Mutating a minibinder against Naegleria prefoldin subunit 1

The target, prefoldin subunit 1 from Naegleria: MSEKSVSQLIEEQSQIQELIQTILIDQEQINQLRLKHKQASQAEQSIEKMKDDEKIWSCGAGGFFLLTSVKEMRETLSEEKNMCKQEQTELSKHVEESQKLLHSLDPHDVYKLQQQYLQ

The starting binder, 66 residues long: SGALREEFVALLEELLEAQEKLPPEQRPLGDGIDAPLAMFDGSDEAEAKKMIISVKVAIPWVRLRQ

Co-folded model of the target and the binder:
Amino acid sequence: MSEKSVSQLIEEQSQIQELIQTILIDQEQINQLRLKHKQASQAEQSIEKMKDDEKIWSCGAGGFFLLTSVKEMRETLSEEKNMCKQEQTELSKHVEESQKLLHSLDPHDVYKLQQQYLQ
Amino acid sequence: SGALREEFVALLEELLEAQEKLPPEQRPLGDGIDAPLAMFDGSDEAEAKKMIISVKVAIPWVRLRQ
């Protein structure tokens, strides 16, 4: 007979559900960061053949098109890509940790299989 | 240049759609596409190509800020 109380079993089920929700939220955030990285890459492709000295329009704060240098735009886009990659890496590690903990609480993958069918 | 103009109009329409989620004061195309299109029509081919590139950059830039 199990030594766990009904209260302990309810707490374990609650912890499993919280982990599943955390994994789903993090995976959605990773998807949005992947999209933002792709958008920054598309903008980089659009200016790929231009010289750093050339001027292009940019959307400035307050809804103005401002002339800016291609160099400045490349620097901004590169920084956005780096931030997206860094955040993706941090979230991916968090997902891996959450998945390992979920498996330790759900070793027969009952909730993992249920989750696959709901997606 | 007719093909360039068609491309520019399509890009401006995509930018209009992308900017709708921004507050009005942050929108690059405040009153629609008539003003940038008039600038395009008054530009030589080299400047027109730069305008096309600028809108291609603006679209993902606007989406990044959402």

The site has a helical side and a strand side. One target helix runs through Lys36, Gln39, Ala40, Gln42, Ala43, Ser46 and Ile47, with Met50 and Glu54 in the loop beyond, and another supplies Met73, Thr76, Leu77 and Glu80. Between them in sequence come strands bearing Ile56, Trp57, Cys59 and Phe65, joined by a turn at Ala61 and Gly62.

All structures and changes in binding here come from a prediction model, not from experiment. Each variant is compared with the baseline, the best design so far. That is initially the starting binder, which the model cannot place on the target with confidence.

Pro60Glu, in the binder's third helix, is predicted to bind worse. Neither design has a reliable placement, so contacts cannot explain it. Removing a proline usually helps a helix, but that does not seem to be enough with glutamate as the replacement.

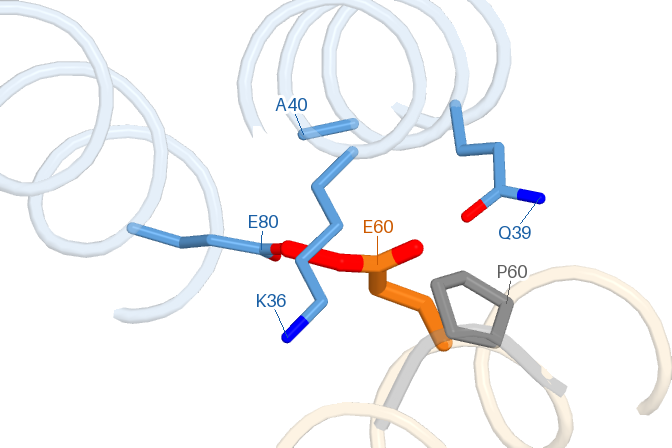
Pro60Glu with target Lys36, Gln39, Ala40 and Glu80; in the close-ups the old side chain is gray, the new one orange and target residues blue. These views use one predicted model apiece and draw its polar contacts as dashes; only those that persist from model to model count as bonds in the text.

Leu29Phe, in a binder loop, is disfavored by the calculation. The side chain stays hydrophobic while becoming larger and aromatic, but the complex remains too uncertain to say why that costs anything.

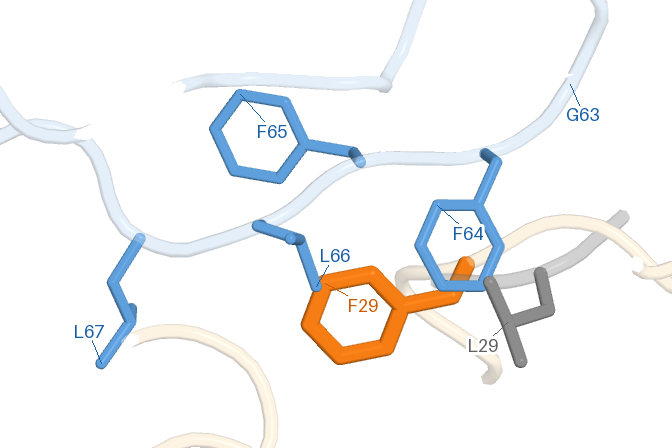
Leu29Phe with target Gly63, Phe64, Phe65, Leu66 and Leu67.

Gln26Glu leaves predicted binding about the same. It adds a negative charge to a binder loop with little change of shape, and the binder still has no settled position.

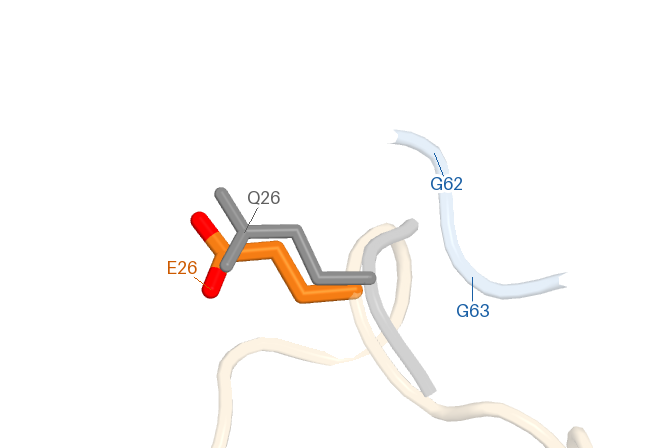
Gln26Glu with target Gly62 and Gly63.

Pro60Asn is a better predicted binder and becomes the baseline. The model now places the binder, with Asn60 against target Gln39, Gln42 and Ala43. Asparagine restores the backbone NH that proline lacks, but so did glutamate, so the side chain probably matters too. A short, neutral amide is a reasonable match for two glutamines and an alanine.

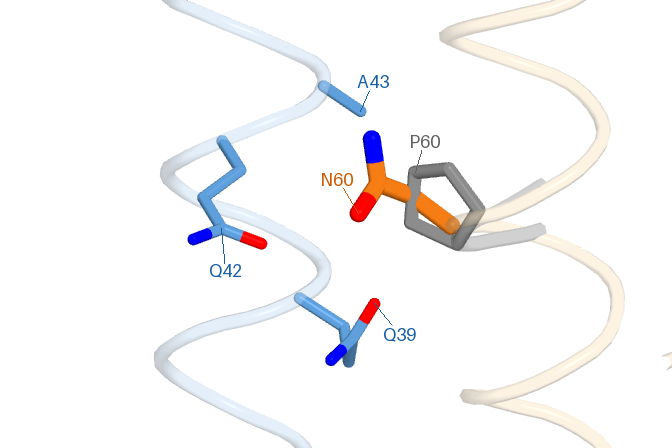
Pro60Asn with target Gln39, Gln42 and Ala43.

With Leu64Ile, predicted binding is much stronger, and this mutation is carried forward too. Leu64, in the third helix, lay against target Lys36 and Ala40. Ile64 keeps Ala40 and meets Gln39 and Glu80, so it touches both target helices, while binder Trp61 shifts from target Cys59 to Met73. The two side chains are isomers, which points to shape: branching closer to the backbone may let the helix seat better.

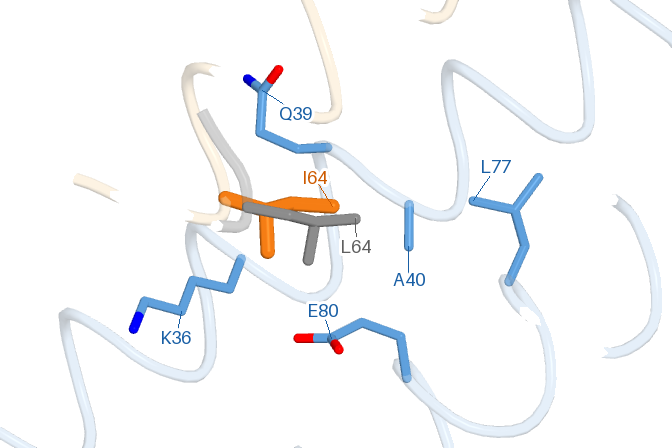
Leu64Ile with target Lys36, Gln39, Ala40, Leu77 and Glu80.

Ile53Asp together with Arg63Lys, both in the third helix, is predicted to bind far worse. Ile53 had rested on target Ser46 and Met50, and Arg63 on Gln39; the variant has no dependable placement. A carboxylate against methionine looks costlier than swapping one cation for another, but the two effects are not separated.

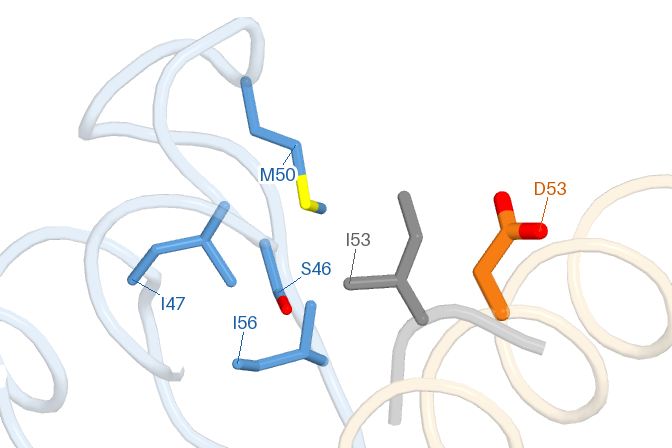
Ile53Asp with target Ser46, Ile47, Met50 and Ile56.

Arg63Glu alone is strongly disfavored. The model can no longer position the binder, although the arginine's only steady partner was target Gln39. Its long side chain may cover that glutamine better, or its charge may matter. Either way, the lysine in the previous variant cannot be assumed harmless.

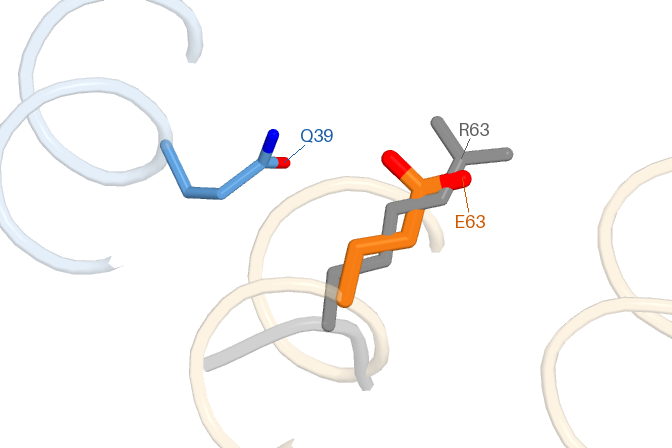
Arg63Glu with target Gln39.

Met39Phe with Ile64Leu makes a much poorer predicted binder. Met39, in the binder's second helix, had touched target Trp57, and Ile64 had reached Gln39, Ala40 and Glu80. Returning to leucine undoes a known gain, but the earlier Leu64 design could still be placed and this one cannot. That suggests the rigid phenylalanine does some harm of its own.

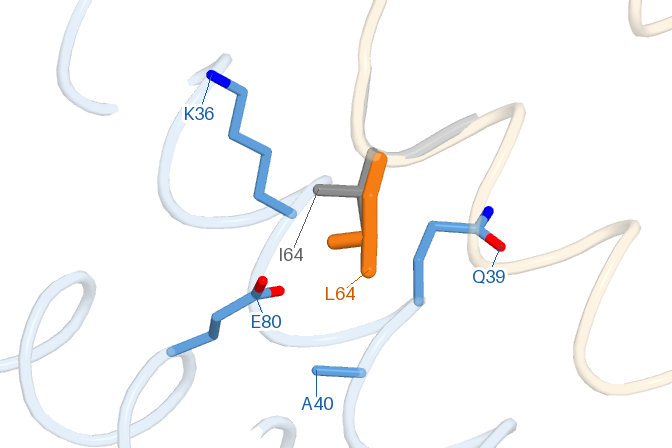
Ile64Leu with target Lys36, Gln39, Ala40 and Glu80.

Val57Leu is far less likely to bind, by the model. Binder Val57 sits in the third helix against target Ala43 and Met73, and with leucine no convincing complex emerges. Only one carbon is added and the branch point moves, so this is probably a snug space between the target's helices.

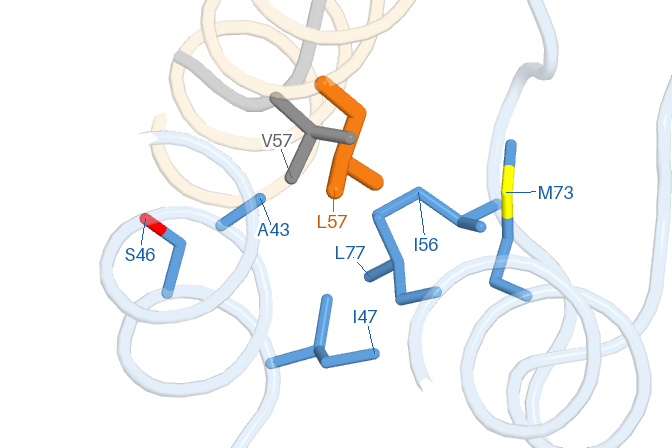
Val57Leu with target Ala43, Ser46, Ile47, Ile56, Met73 and Leu77.

Predicted binding is also much weaker for Trp61Asp. The third-helix tryptophan had spread across target Met73, Thr76, Leu77 and Glu80, and without it the placement becomes uncertain. Aspartate cannot cover that largely nonpolar patch, and it would bring a negative charge near Glu80.

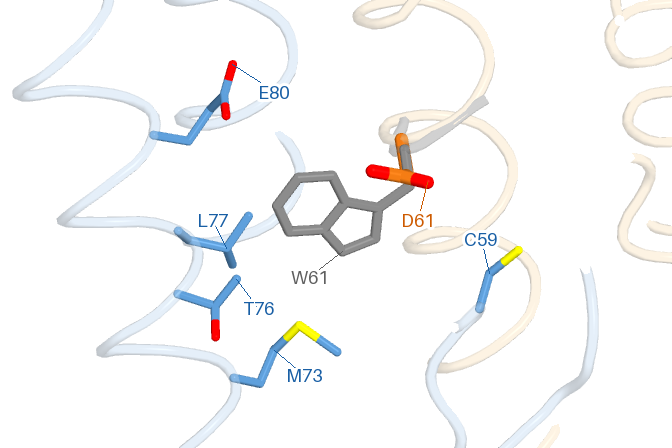
Trp61Asp with target Cys59, Met73, Thr76, Leu77 and Glu80.

The calculation heavily disfavors Lys50Phe. Binder Lys50, in the third helix, only grazed target Met50, Glu54 and Lys55, yet the variant has no reliable fit. Such light contacts hardly explain a loss this large, though a flexible cation plausibly suits the neighborhood of Glu54 better than an aromatic ring.

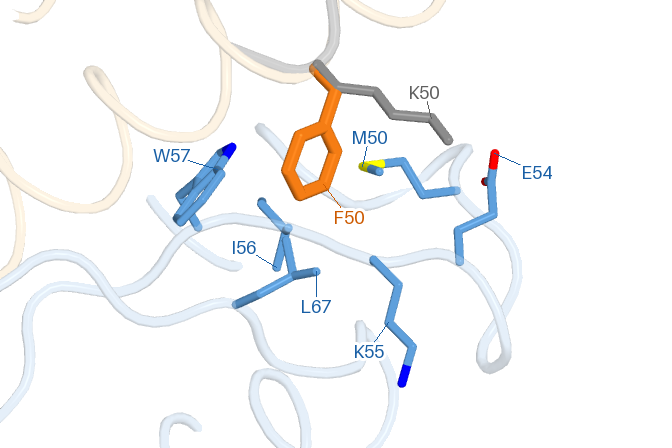
Lys50Phe with target Met50, Glu54, Lys55, Ile56, Trp57 and Leu67.

Asn60Pro, which restores the starting residue, is predicted to bind far worse. Here the complex holds, so we can see what goes. In the baseline, Asn60 hydrogen bonds to target Gln39, Gln42 and the backbone of Ala43. Proline still touches Gln39 and Ala43 but makes none of those bonds. Binder Val57 also leaves target Ala43, and binder Trp61 slips from Met73 back to Cys59. Asn60 therefore seems to help seat its hydrophobic neighbors as well.

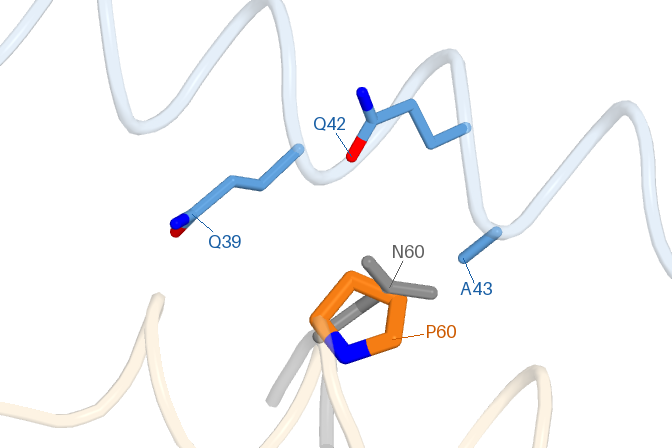
Asn60Pro with target Gln39, Gln42 and Ala43.

Arg27Gly combined with Val57Ser gives much weaker predicted binding. Arg27, in a binder loop, merely brushed target Gly63, whereas Val57 lay on Ala43 and Met73; neither replacement can be located with confidence. A small polar serine would leave that space underfilled, making it the likelier cause, though glycine could also loosen the loop.

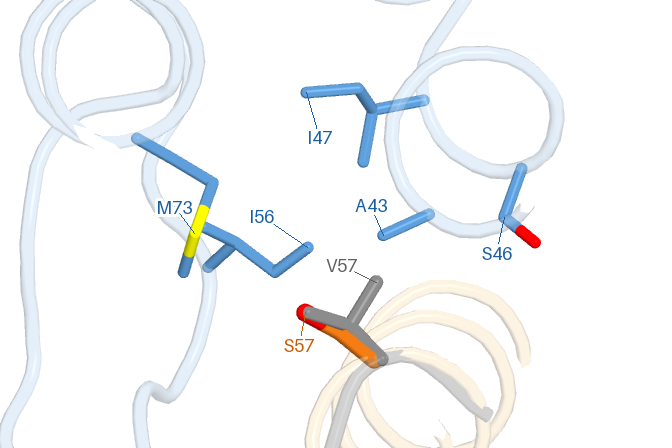
Val57Ser with target Ala43, Ser46, Ile47, Ile56 and Met73.

Glu6Ala makes essentially no difference to predicted binding, and the baseline stays. Neither side chain at this first-helix position has a lasting contact with the target. Binder Leu29 loses its contact with target Phe65, apparently at little cost.

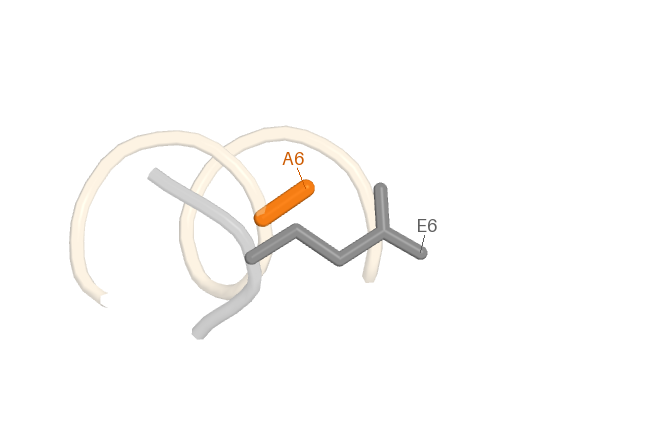
Glu6Ala, with no target residue near enough to draw.

Ile53Lys with Lys56Leu is a far poorer predicted binder. Ile53 had lain on target Ser46 and Met50, while its third-helix neighbor Lys56 only skimmed Ser46, and the model now loses track of the complex. Both charged replacements of Ile53 have fared badly, consistent with a need for a hydrophobic residue, but each came with a second mutation.

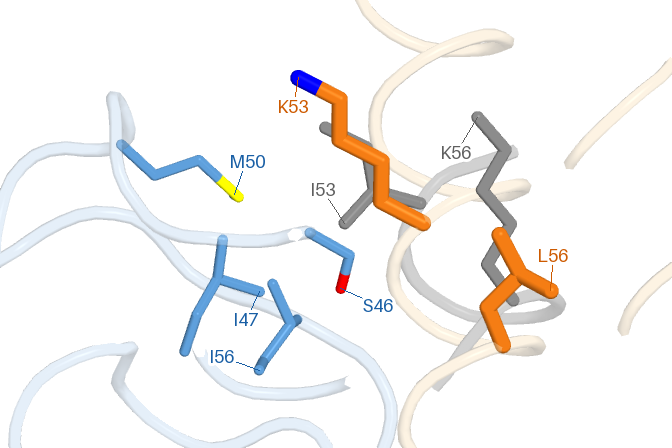
Ile53Lys and Lys56Leu with target Ser46, Ile47, Met50 and Ile56.

Pro36Trp with Met51Leu is favored by the calculation, and both enter the baseline. Pro36, in the second helix, had no steady contact, whereas Trp36 lies against target Trp57 and Phe65. Position 51, in the third helix, just grazes target Trp57 as either methionine or leucine. Elsewhere, binder Arg65 gains target Ala61 and binder Leu29 leaves Phe65. The new aromatic packing on the strands is the natural explanation, but without either mutation alone the credit belongs to the pair.

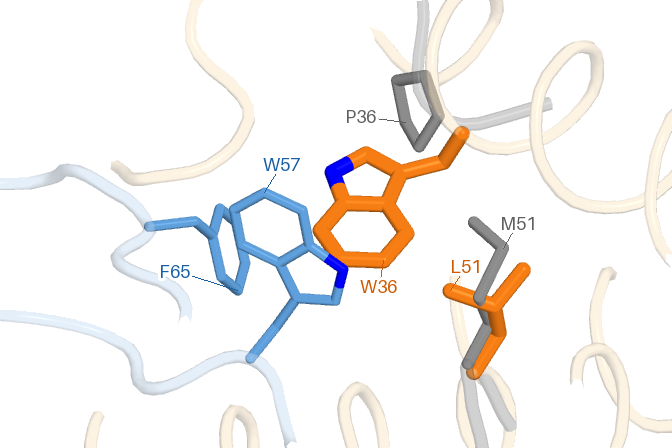
Pro36Trp and Met51Leu with target Trp57 and Phe65.

Ser54Trp is predicted to bind much worse. Binder Ser54, in the third helix, both touches target Trp57 and hydrogen bonds to its backbone. Tryptophan keeps the touch but loses the bond, and binder Lys50 loses the salt bridge it makes to target Glu54 in this baseline. A hydrogen bond gained between binder Asn60 and the target's Ala43 backbone does not make up for it. A small hydroxyl can probably approach the strand in a way that a bulky ring cannot.

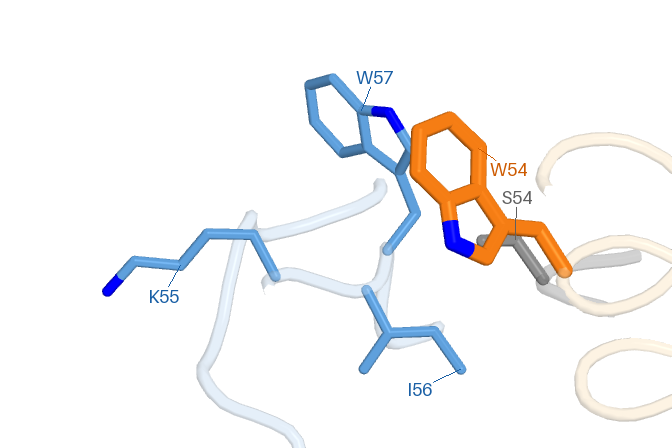
Ser54Trp with target Lys55, Ile56 and Trp57.

Arg27Gln is about as likely to bind as the baseline, by the model, and is not kept. Both side chains only brush target Gly63 from the binder loop. The arginine appears dispensable, which adds to the suspicion that Val57Ser drove the earlier loss, although glutamine is a milder change than glycine.

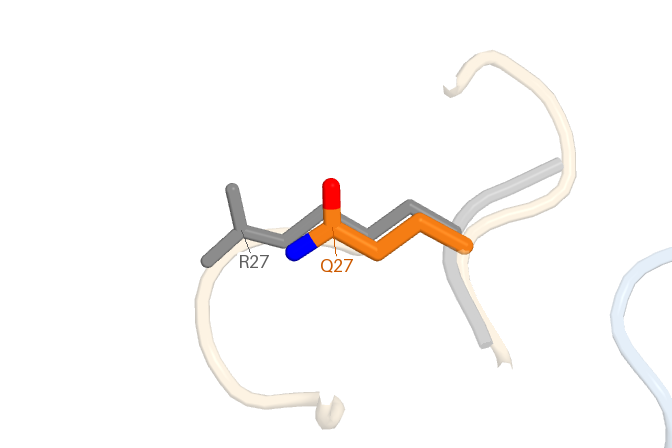
Arg27Gln, with no target residue near enough to draw.

The best design carries Pro36Trp, Met51Leu, Pro60Asn and Leu64Ile. It is a far better predicted binder than the start, and the model is confident of its interface.

Its sequence: SGALREEFVALLEELLEAQEKLPPEQRPLGDGIDAWLAMFDGSDEAEAKKLIISVKVAINWVRIRQ

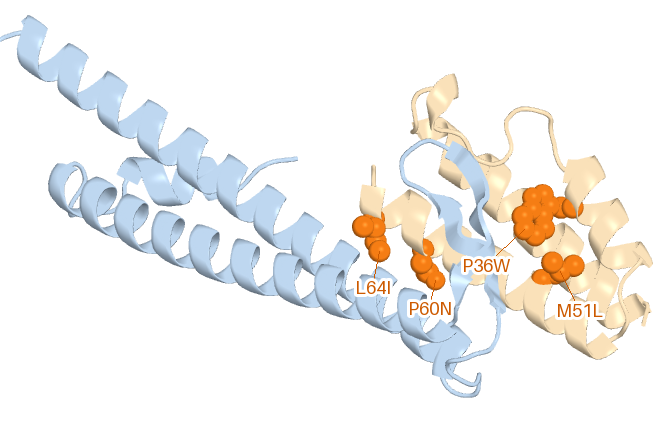
The final complex, with the target pale blue, the binder pale orange and side chains that differ from the start as orange spheres.

What the predictions favor against this target is a binder whose third helix presents closely fitted hydrophobic side chains to the target's helices. Binder Ile53 covers target Ser46, Met50 and Ile56; compact Val57 meets Ala43 and Met73; broad Trp61 spans Met73, Thr76, Leu77 and Glu80; and β-branched Ile64 lies among Lys36, Gln39, Ala40 and Glu80.

Around these, the model prefers specific polar partners: a short neutral amide at binder position 60 for target Gln39 and Gln42, arginine at 63 alongside Gln39, a small hydroxyl at 54 for the backbone of target Trp57, and lysine at 50 for target Glu54. On the strand side, an aromatic at binder 36 appears to suit target Trp57 and Phe65. Binder Pro28 and Ala58 also rest on Phe65, and binder Arg65 hydrogen bonds to the backbone of target Cys59 and Gly60, though those three were never varied.

In the binder, the predictions argue against proline or glutamate at 60, leucine at 57 or 64, an acid at 61 or 63, and bulky aromatics at 50 or 54. Less directly, they discourage charge at 53, serine at 57 and phenylalanine at 39. Positions 6 and 27 tolerate alanine and glutamine respectively, while at the center of the modelled interface even a small change of shape matters.